Biochemist: Which surface does our nanobody cover on this NIPSNAP domain-containing protein from a Caldilineaceae bacterium?

The target is: MLVDRRILHIARDKMDEAVTILTQELARVSWQRPARVYRPAVAAFDQIIVEVEFENWEEMEGFWAGWNGAPETAEFWKMWAEVARPGGSRELWETTE

The starting nanobody is: QVQLVESGGGSVQAGGSLRLSCAASGYTYSIDAMGWFRQAPGKEREGVAALQIATGDTYYADSVKGRFTVSLDNAKNTVYLQMNSLKPEDTALYYCAADDIFGNGYLAEESYNYWGQGTQVTVSA

This is the structural model for those sequences.
Amino acid sequence: MLVDRRILHIARDKMDEAVTILTQELARVSWQRPARVYRPAVAAFDQIIVEVEFENWEEMEGFWAGWNGAPETAEFWKMWAEVARPGGSRELWETTE
Amino acid sequence: QVQLVESGGGSVQAGGSLRLSCAASGYTYSIDAMGWFRQAPGKEREGVAALQIATGDTYYADSVKGRFTVSLDNAKNTVYLQMNSLKPEDTALYYCAADDIFGNGYLAEESYNYWGQGTQVTVSA
């Protein structure tokens, strides 16, 4: 499996709103493979991790193309702009099993 | 990966115009924003103009508002920077940048994880 992980930087005092925006978008998309939102338990403050799993590169490309082409995605970006900060990172991981 | 290739730089007299282009290729479907940055000799790189692809929203540094316009050709995955009323202080190496990390602050360097090689703009007095 391919794990597409983003580490997202969140504006001060916007953690709950950011989690809500992300979990609602994951529910709307209803992806057939695991997709998760993580908030800090013991970790860097004001960061969220989002992971989406894919079978391979082709599936991942198709997923992002579909999401970016959907009319609802512009609304996600408008809400996201109210809670996100500059920065972040993206990592691609392969599972070993 | 995403590759970014800038073009359109050159020399121009003050008051003139130039149009920069940045063509994006590779895995571009997850790009959410593209921006233009510049670095003059001995100075830090600074954000100039940016565009959020899904919303069409644009962002400009105060020093270029009203003179520079950023635009996108989705069909070609190409972002443009139209630079009018150029001044000697606009002389810099201009970089294209792209974001797939969901960062806010589209004039901030840390919101971008893909960078071009740069194209030189020189404005003579």
């Amino acid at each position: 499996m391919l794990v597409d992980r983003r580490i997202l930087h969140i504006a001060r005092d916007k953690m709950d709103e950011a989690v809500t925006i992300l979990t609602q978008e994951l529910a709307r998309v209803s992806w057939q493979r695991p997709a998760r939102v993580y908030r800090p338990a013991v970790a860097a403050f004001d960061q969220i991790i989002v992971e989406v799993e894919f079978e391979n590169w082709e599936e991942m490309e198709g997923f992002w193309a579909g999401w970016n082409g959907a009319p609802e995605t512009a609304e996600f970006w408008k809400m996201w702009a109210e809670v996100a900060r500059p920065g972040g990172s993206r990592e691609l991981w392969e599972t070993t099993e | 990966q995403v590759q970014l290739v800038e073009s359109g730089g050159g020399s121009v007299q003050a008051g003139g115009s130039l149009r920069l282009s940045c063509a994006a290729s590779g895995y571009t479907y997850s790009i959410d924003a593209m921006g233009w940055f510049r670095q003059a000799p001995g100075k830090e790189r600074e954000g100039v103009a940016a565009l959020q692809i899904a919303t069409g929203d644009t962002y400009y540094a105060d020093s270029v508002k009203g003179r520079f316009t950023v635009s996108l050709d989705n069909a070609k995955n190409t972002v443009y920077l139209q630079m009018n009323s150029l001044k000697p202080e606009d002389t810099a190496l201009y970089y294209c940048a792209a974001d797939d990390i969901f960062g806010n602050g589209y004039l901030a360097e840390e919101s971008y994880n893909y960078w071009g090689q740069g194209t030189q703009v020189t404005v003579s007095a």

Structural biologist: It covers tryptophan-rich helices, a neighbouring loop and strands bearing two arginines. Numbering runs sequentially along each chain, without an antibody scheme. Every structure and outcome here comes from computation, not from an assay.

Biochemist: The first round changes binder Ile101 to Met. What happens?

Structural biologist: Ile101, in CDR3, lies against target Gly88, Ser89 and Arg90. The replacement is predicted to be harmless but no gain, so the starting design remains the baseline. Met loses the Arg90 contact, but is probably flexible enough to fit.

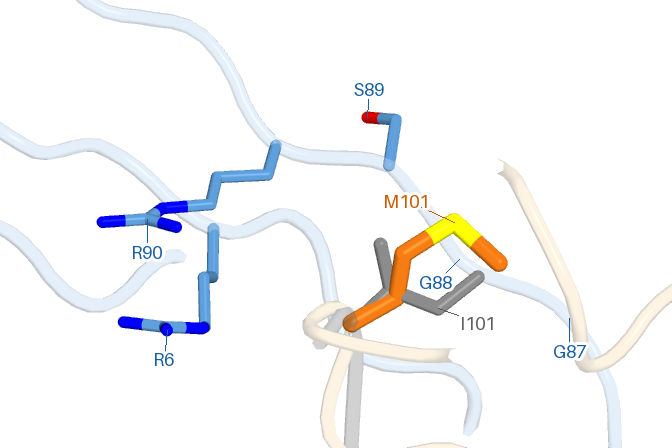
Ile101 to Met beside target Gly88, Ser89 and Arg90, with the old side chain gray, the new orange and the target blue. Here and below, any dashes link polar atoms that lie close in one sampled model; a bond that most other predictions lack is treated as absent in the text.

Biochemist: What about Gln52 to Asn with Asp100 to Thr?

Structural biologist: Gln52, in CDR2, rests on target Trp77, while Asp100, in CDR3, forms a salt bridge with target Arg90. The pair is predicted to be harmful. Asn hardly reaches Trp77, and Thr hydrogen-bonds to Arg90 without pairing its charge. Either loss could matter.

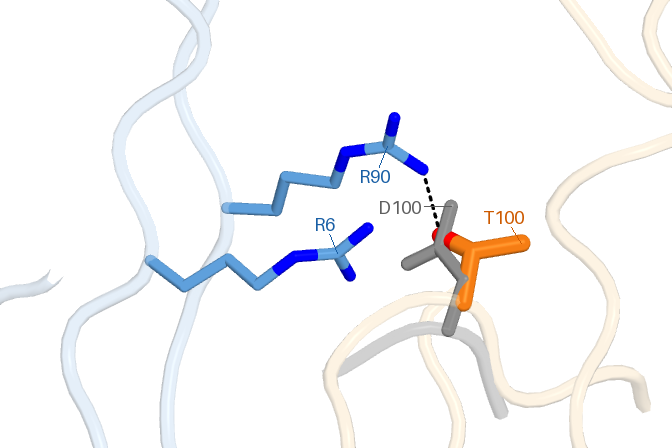
Asp100 to Thr near target Arg6 and Arg90.

Biochemist: And Asn104 to Tyr with Gly105 to Val?

Structural biologist: In CDR3, Asn104 hydrogen-bonds to the backbone of target Ala81, Ala84 and Arg85; Gly105 grazes target Pro86. This round is predicted to be very harmful. Val settles against Pro86, but Tyr merely touches Ala81. The lost hydrogen bonds are a plausible cause, though neither replacement is isolated.

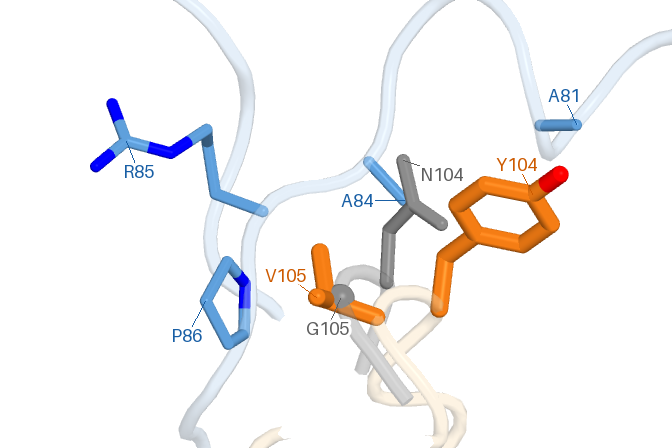
Asn104 to Tyr and Gly105 to Val by target Ala81, Ala84, Arg85 and Pro86.

Biochemist: How do Tyr29 to Ser and Asp100 to Ala fare?

Structural biologist: Tyr29, in CDR1, meets target Ala65 and Asn68; Asp100 holds target Arg6 and Arg90. Together the replacements are predicted to be harmful. Ser adds hydrogen bonds to target Glu61, but Ala makes no lasting contact, and binder Asn104 releases target Arg85. Those losses apparently outweigh the gain.

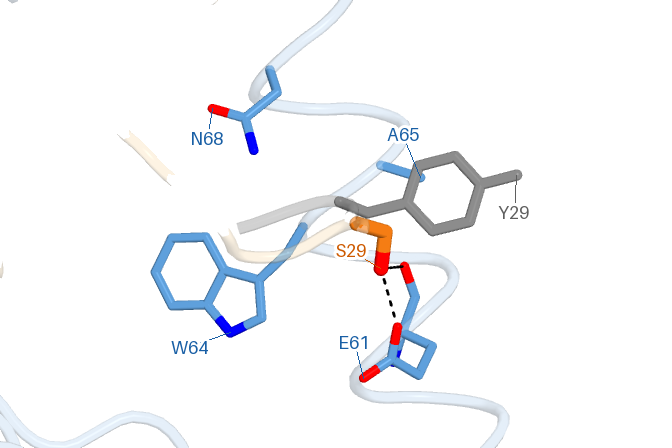
Tyr29 to Ser near target Glu61, Ala65 and Asn68.

Biochemist: Suppose we take Ser30 to Gly and Asp57 to Tyr?

Structural biologist: Ser30, in CDR1, touches target Trp64 and hydrogen-bonds to Arg90; Asp57, in CDR2, has no stable partner. The predicted effect is harmful. Gly lacks the hydroxyl for that bond, which may be the cost, and Tyr only brushes target Lys78.

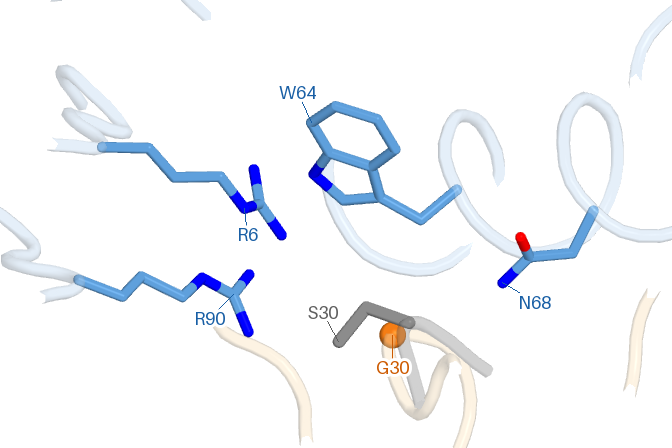
Ser30 to Gly beside target Trp64 and Arg90.

Biochemist: What does Phe102 to Met do?

Structural biologist: This CDR3 ring nestles among target Arg6, Leu8, Trp64, Trp67, Phe76, Trp77 and Trp80. The swap is predicted to be neutral and is not kept. Met retains Arg6, Phe76, Trp77 and the backbone bond to Trp80, suggesting that a flexible hydrophobic chain can stand in for the ring.

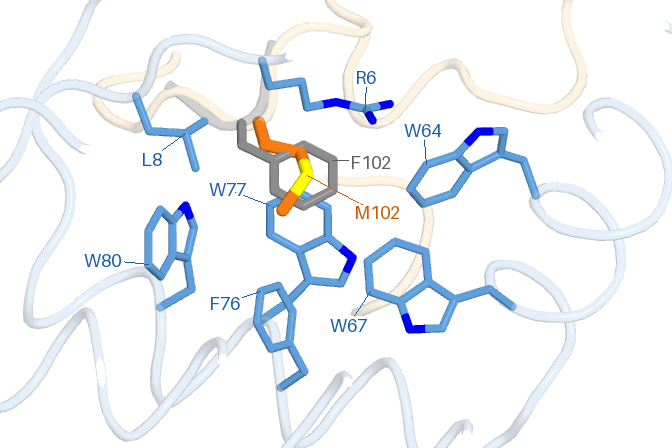
Phe102 to Met among target Arg6, Phe76, Trp77 and Trp80.

Biochemist: And Gln52 to Val with Ile101 to Asn?

Structural biologist: Gln52 leans on target Trp77, and Ile101 on target Gly88 through Arg90. This combination is predicted to be harmful. Asn bonds to the backbone of target Ile7 and Ser89, but Val leaves Trp77, and CDR3 loses contacts with target Arg85 and Pro86. The new bonds seemingly cannot compensate.

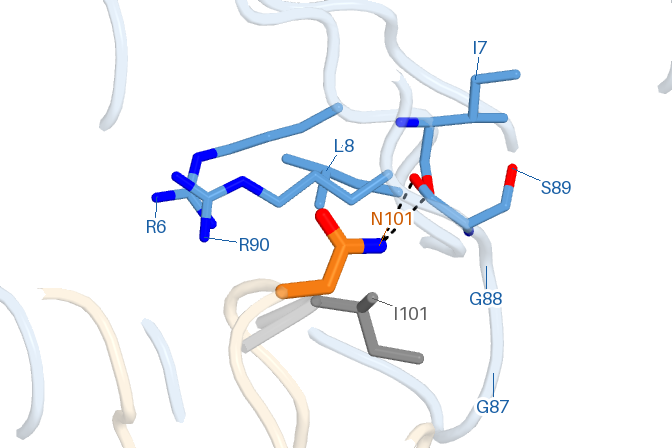
Ile101 to Asn near target Arg6, Ile7 and Ser89.

Biochemist: What follows from Asp100 to Tyr plus Asn104 to Leu?

Structural biologist: The originals supply the salt bridge to target Arg90 and the bonds to target Ala81, Ala84 and Arg85. Replacing both is predicted to be severely harmful. The nanobody can no longer be placed reliably, perhaps because two polar anchors vanish together.

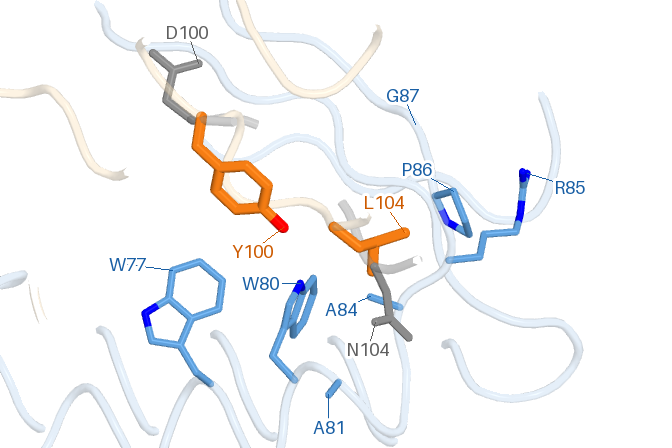
Asp100 to Tyr and Asn104 to Leu, with target Ala81, Ala84 and Arg85.

Biochemist: How about Ile101 to Trp?

Structural biologist: Ile101 runs along target Gly88, Ser89 and Arg90. Trp there is predicted to be harmful. It shifts toward target Gly87, and binder Asn104 loses its backbone bond to target Arg85, so the bulk may displace CDR3.

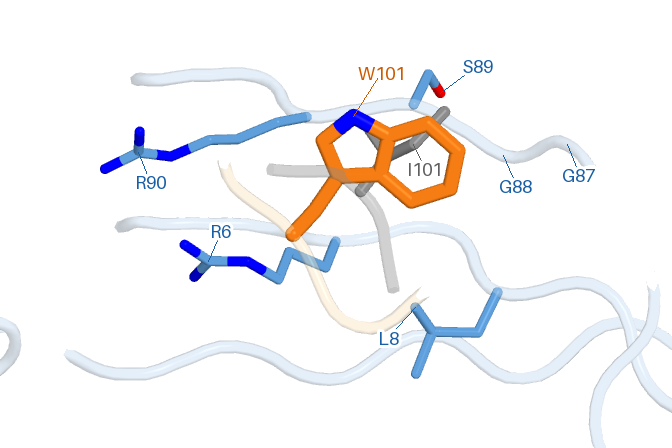
Ile101 to Trp along target Gly87 through Arg90.

Biochemist: And Phe102 to Gln with Ser111 to Gly?

Structural biologist: Phe102 occupies the target's aromatic pocket; Ser111, also in CDR3, skims target Pro86 and Gly87. The prediction is strongly harmful, with no dependable binding geometry. Burying a polar amide among aromatic rings is a likely penalty, although Gly could also loosen the loop.

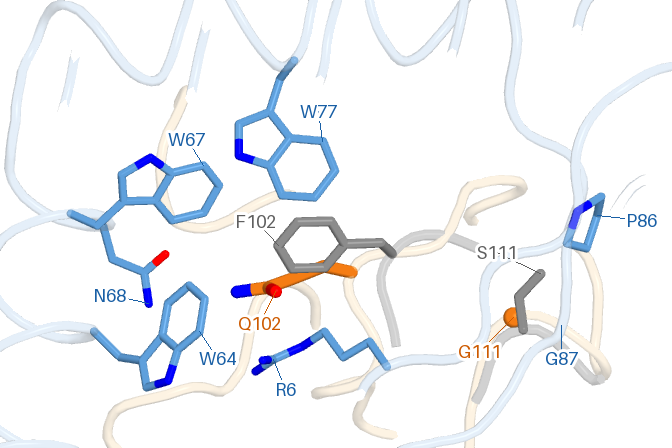
Phe102 to Gln and Ser111 to Gly, with target Trp64, Trp77 and Pro86.

Biochemist: What comes of Asp32 to Asn?

Structural biologist: Asp32, in CDR1, sits against target Trp77. This replacement is predicted to be helpful and joins the baseline. Asn touches the same residue, so contacts don't explain the gain; a neutral amide may simply be easier to bury beside the ring.

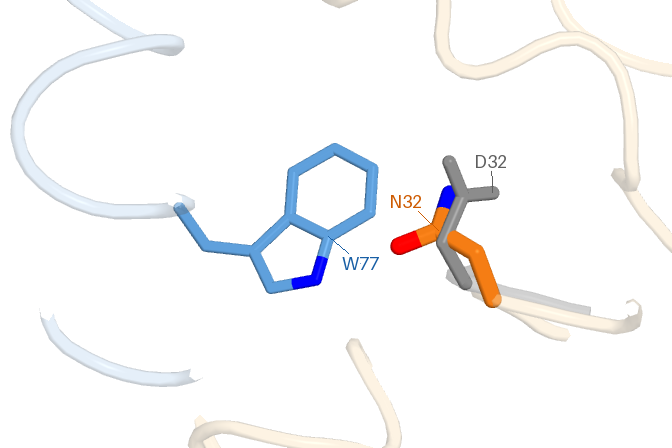
Asp32 to Asn against target Trp77.

Biochemist: From that baseline, what about Tyr29 to Phe?

Structural biologist: Tyr29 contacts target Ala65, and its backbone bonds to target Asn68. The change is predicted to be harmless, without benefit, so Tyr stays. Phe keeps both and adds target Glu61 and Trp64; the hydroxyl appears dispensable.

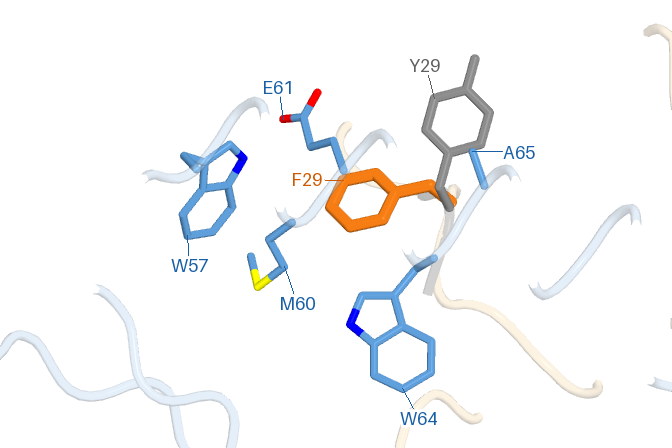
Tyr29 to Phe near target Glu61, Trp64 and Ala65.

Biochemist: And Phe102 to Leu?

Structural biologist: Phe102 now lies against target Arg6, Trp64, Trp67 and Trp77. Leu is predicted to be neutral, leaving the baseline unchanged. It trades Trp64 for target Leu8, again suggesting that hydrophobicity matters more than aromaticity.

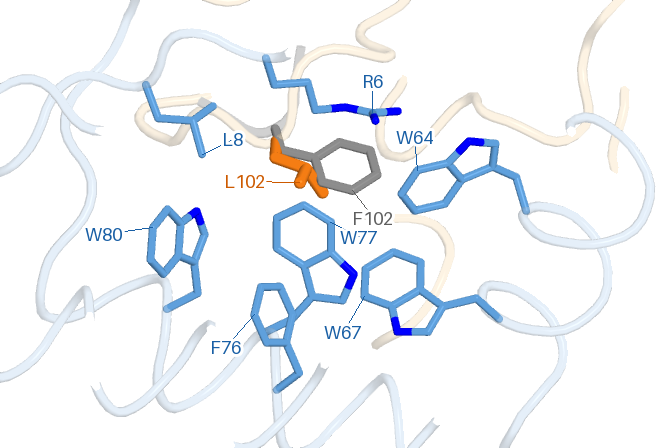
Phe102 to Leu among target Arg6, Leu8, Trp67 and Trp77.

Biochemist: How does Ile101 to Thr with Asn104 to Phe compare?

Structural biologist: Ile101 covers target Gly88 and Ser89, while Asn104's amide bonds to target Ala81 and Ala84. This round is predicted to be harmful. Thr keeps only Ser89. Phe meets target Trp77 and Ala81 and preserves the backbone bond to Arg85, but the missing amide bonds may outweigh that.

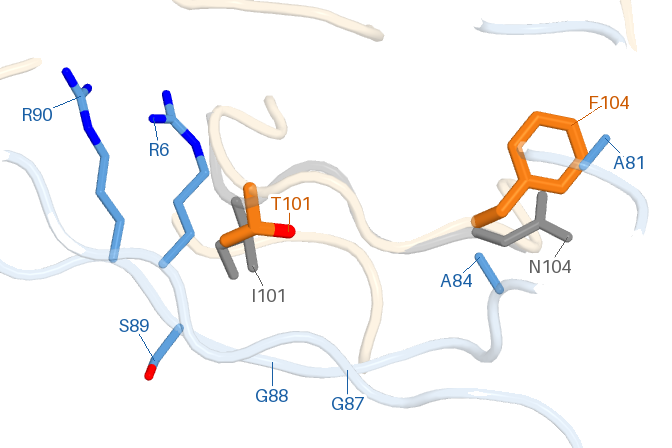
Ile101 to Thr and Asn104 to Phe, with target Ala81, Ala84 and Ser89.

Biochemist: What does Ile101 to Trp do on this baseline?

Structural biologist: Ile101's partners are still target Gly88 and Ser89, and the replacement is again predicted to be harmful. Trp adds target Arg6 and a hydrogen bond to Gly87, yet binder Asn104 once more loses its backbone bond to target Arg85, possibly the greater cost.

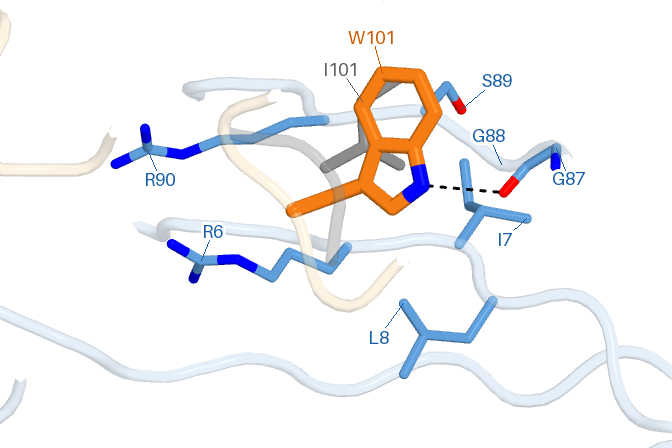
Ile101 to Trp near target Arg6, Gly87, Gly88 and Ser89.

Biochemist: And Thr28 to Ile with Phe102 to Met?

Structural biologist: Thr28, in CDR1, has no regular target partner; Phe102 fills the aromatic pocket. The pair is predicted to be helpful and is kept. Ile just grazes target Glu61, while Met contacts target Arg6, Phe76 and Trp77. Met alone is neutral on the starting design, but neither replacement is isolated here, and the contacts offer no clear explanation.

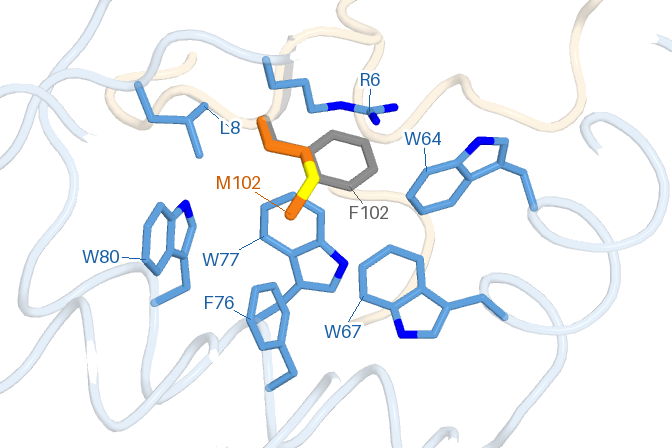
Phe102 to Met beside target Arg6, Phe76, Trp77 and Trp80.

Biochemist: Which design is best overall?

Structural biologist: The one carrying Thr28 to Ile, Asp32 to Asn and Phe102 to Met. It is predicted to be far better than the start, with a confidently modelled interface.

Its sequence is: QVQLVESGGGSVQAGGSLRLSCAASGYIYSINAMGWFRQAPGKEREGVAALQIATGDTYYADSVKGRFTVSLDNAKNTVYLQMNSLKPEDTALYYCAADDIMGNGYLAEESYNYWGQGTQVTVSA

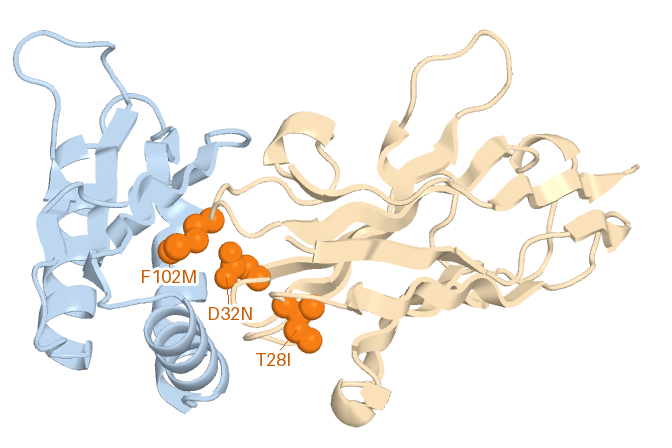
The final complex, with the target pale blue, the nanobody pale orange and the replaced side chains as orange spheres.

Biochemist: So what does this target want from a binder?

Structural biologist: The predictions favor a hydrophobic side chain between two polar anchors in CDR3. Binder Asp100 pairs with target Arg90, binder Asn104 bonds to the target backbone around Ala84, and position 102 offers Met, Phe or Leu to the aromatic pocket. Position 101 suits Ile or Met. Around them, binder Ser30 bonds to target Arg90, Tyr or Phe at 29 covers a helix, and neutral Asn32 and Gln52 rest on target Trp77.

The predictions disfavor Trp at 101. On the weaker evidence of paired replacements, they also argue against removing the charge at 100, putting large hydrophobic residues at 104, making 102 polar, or shortening 30 or 52.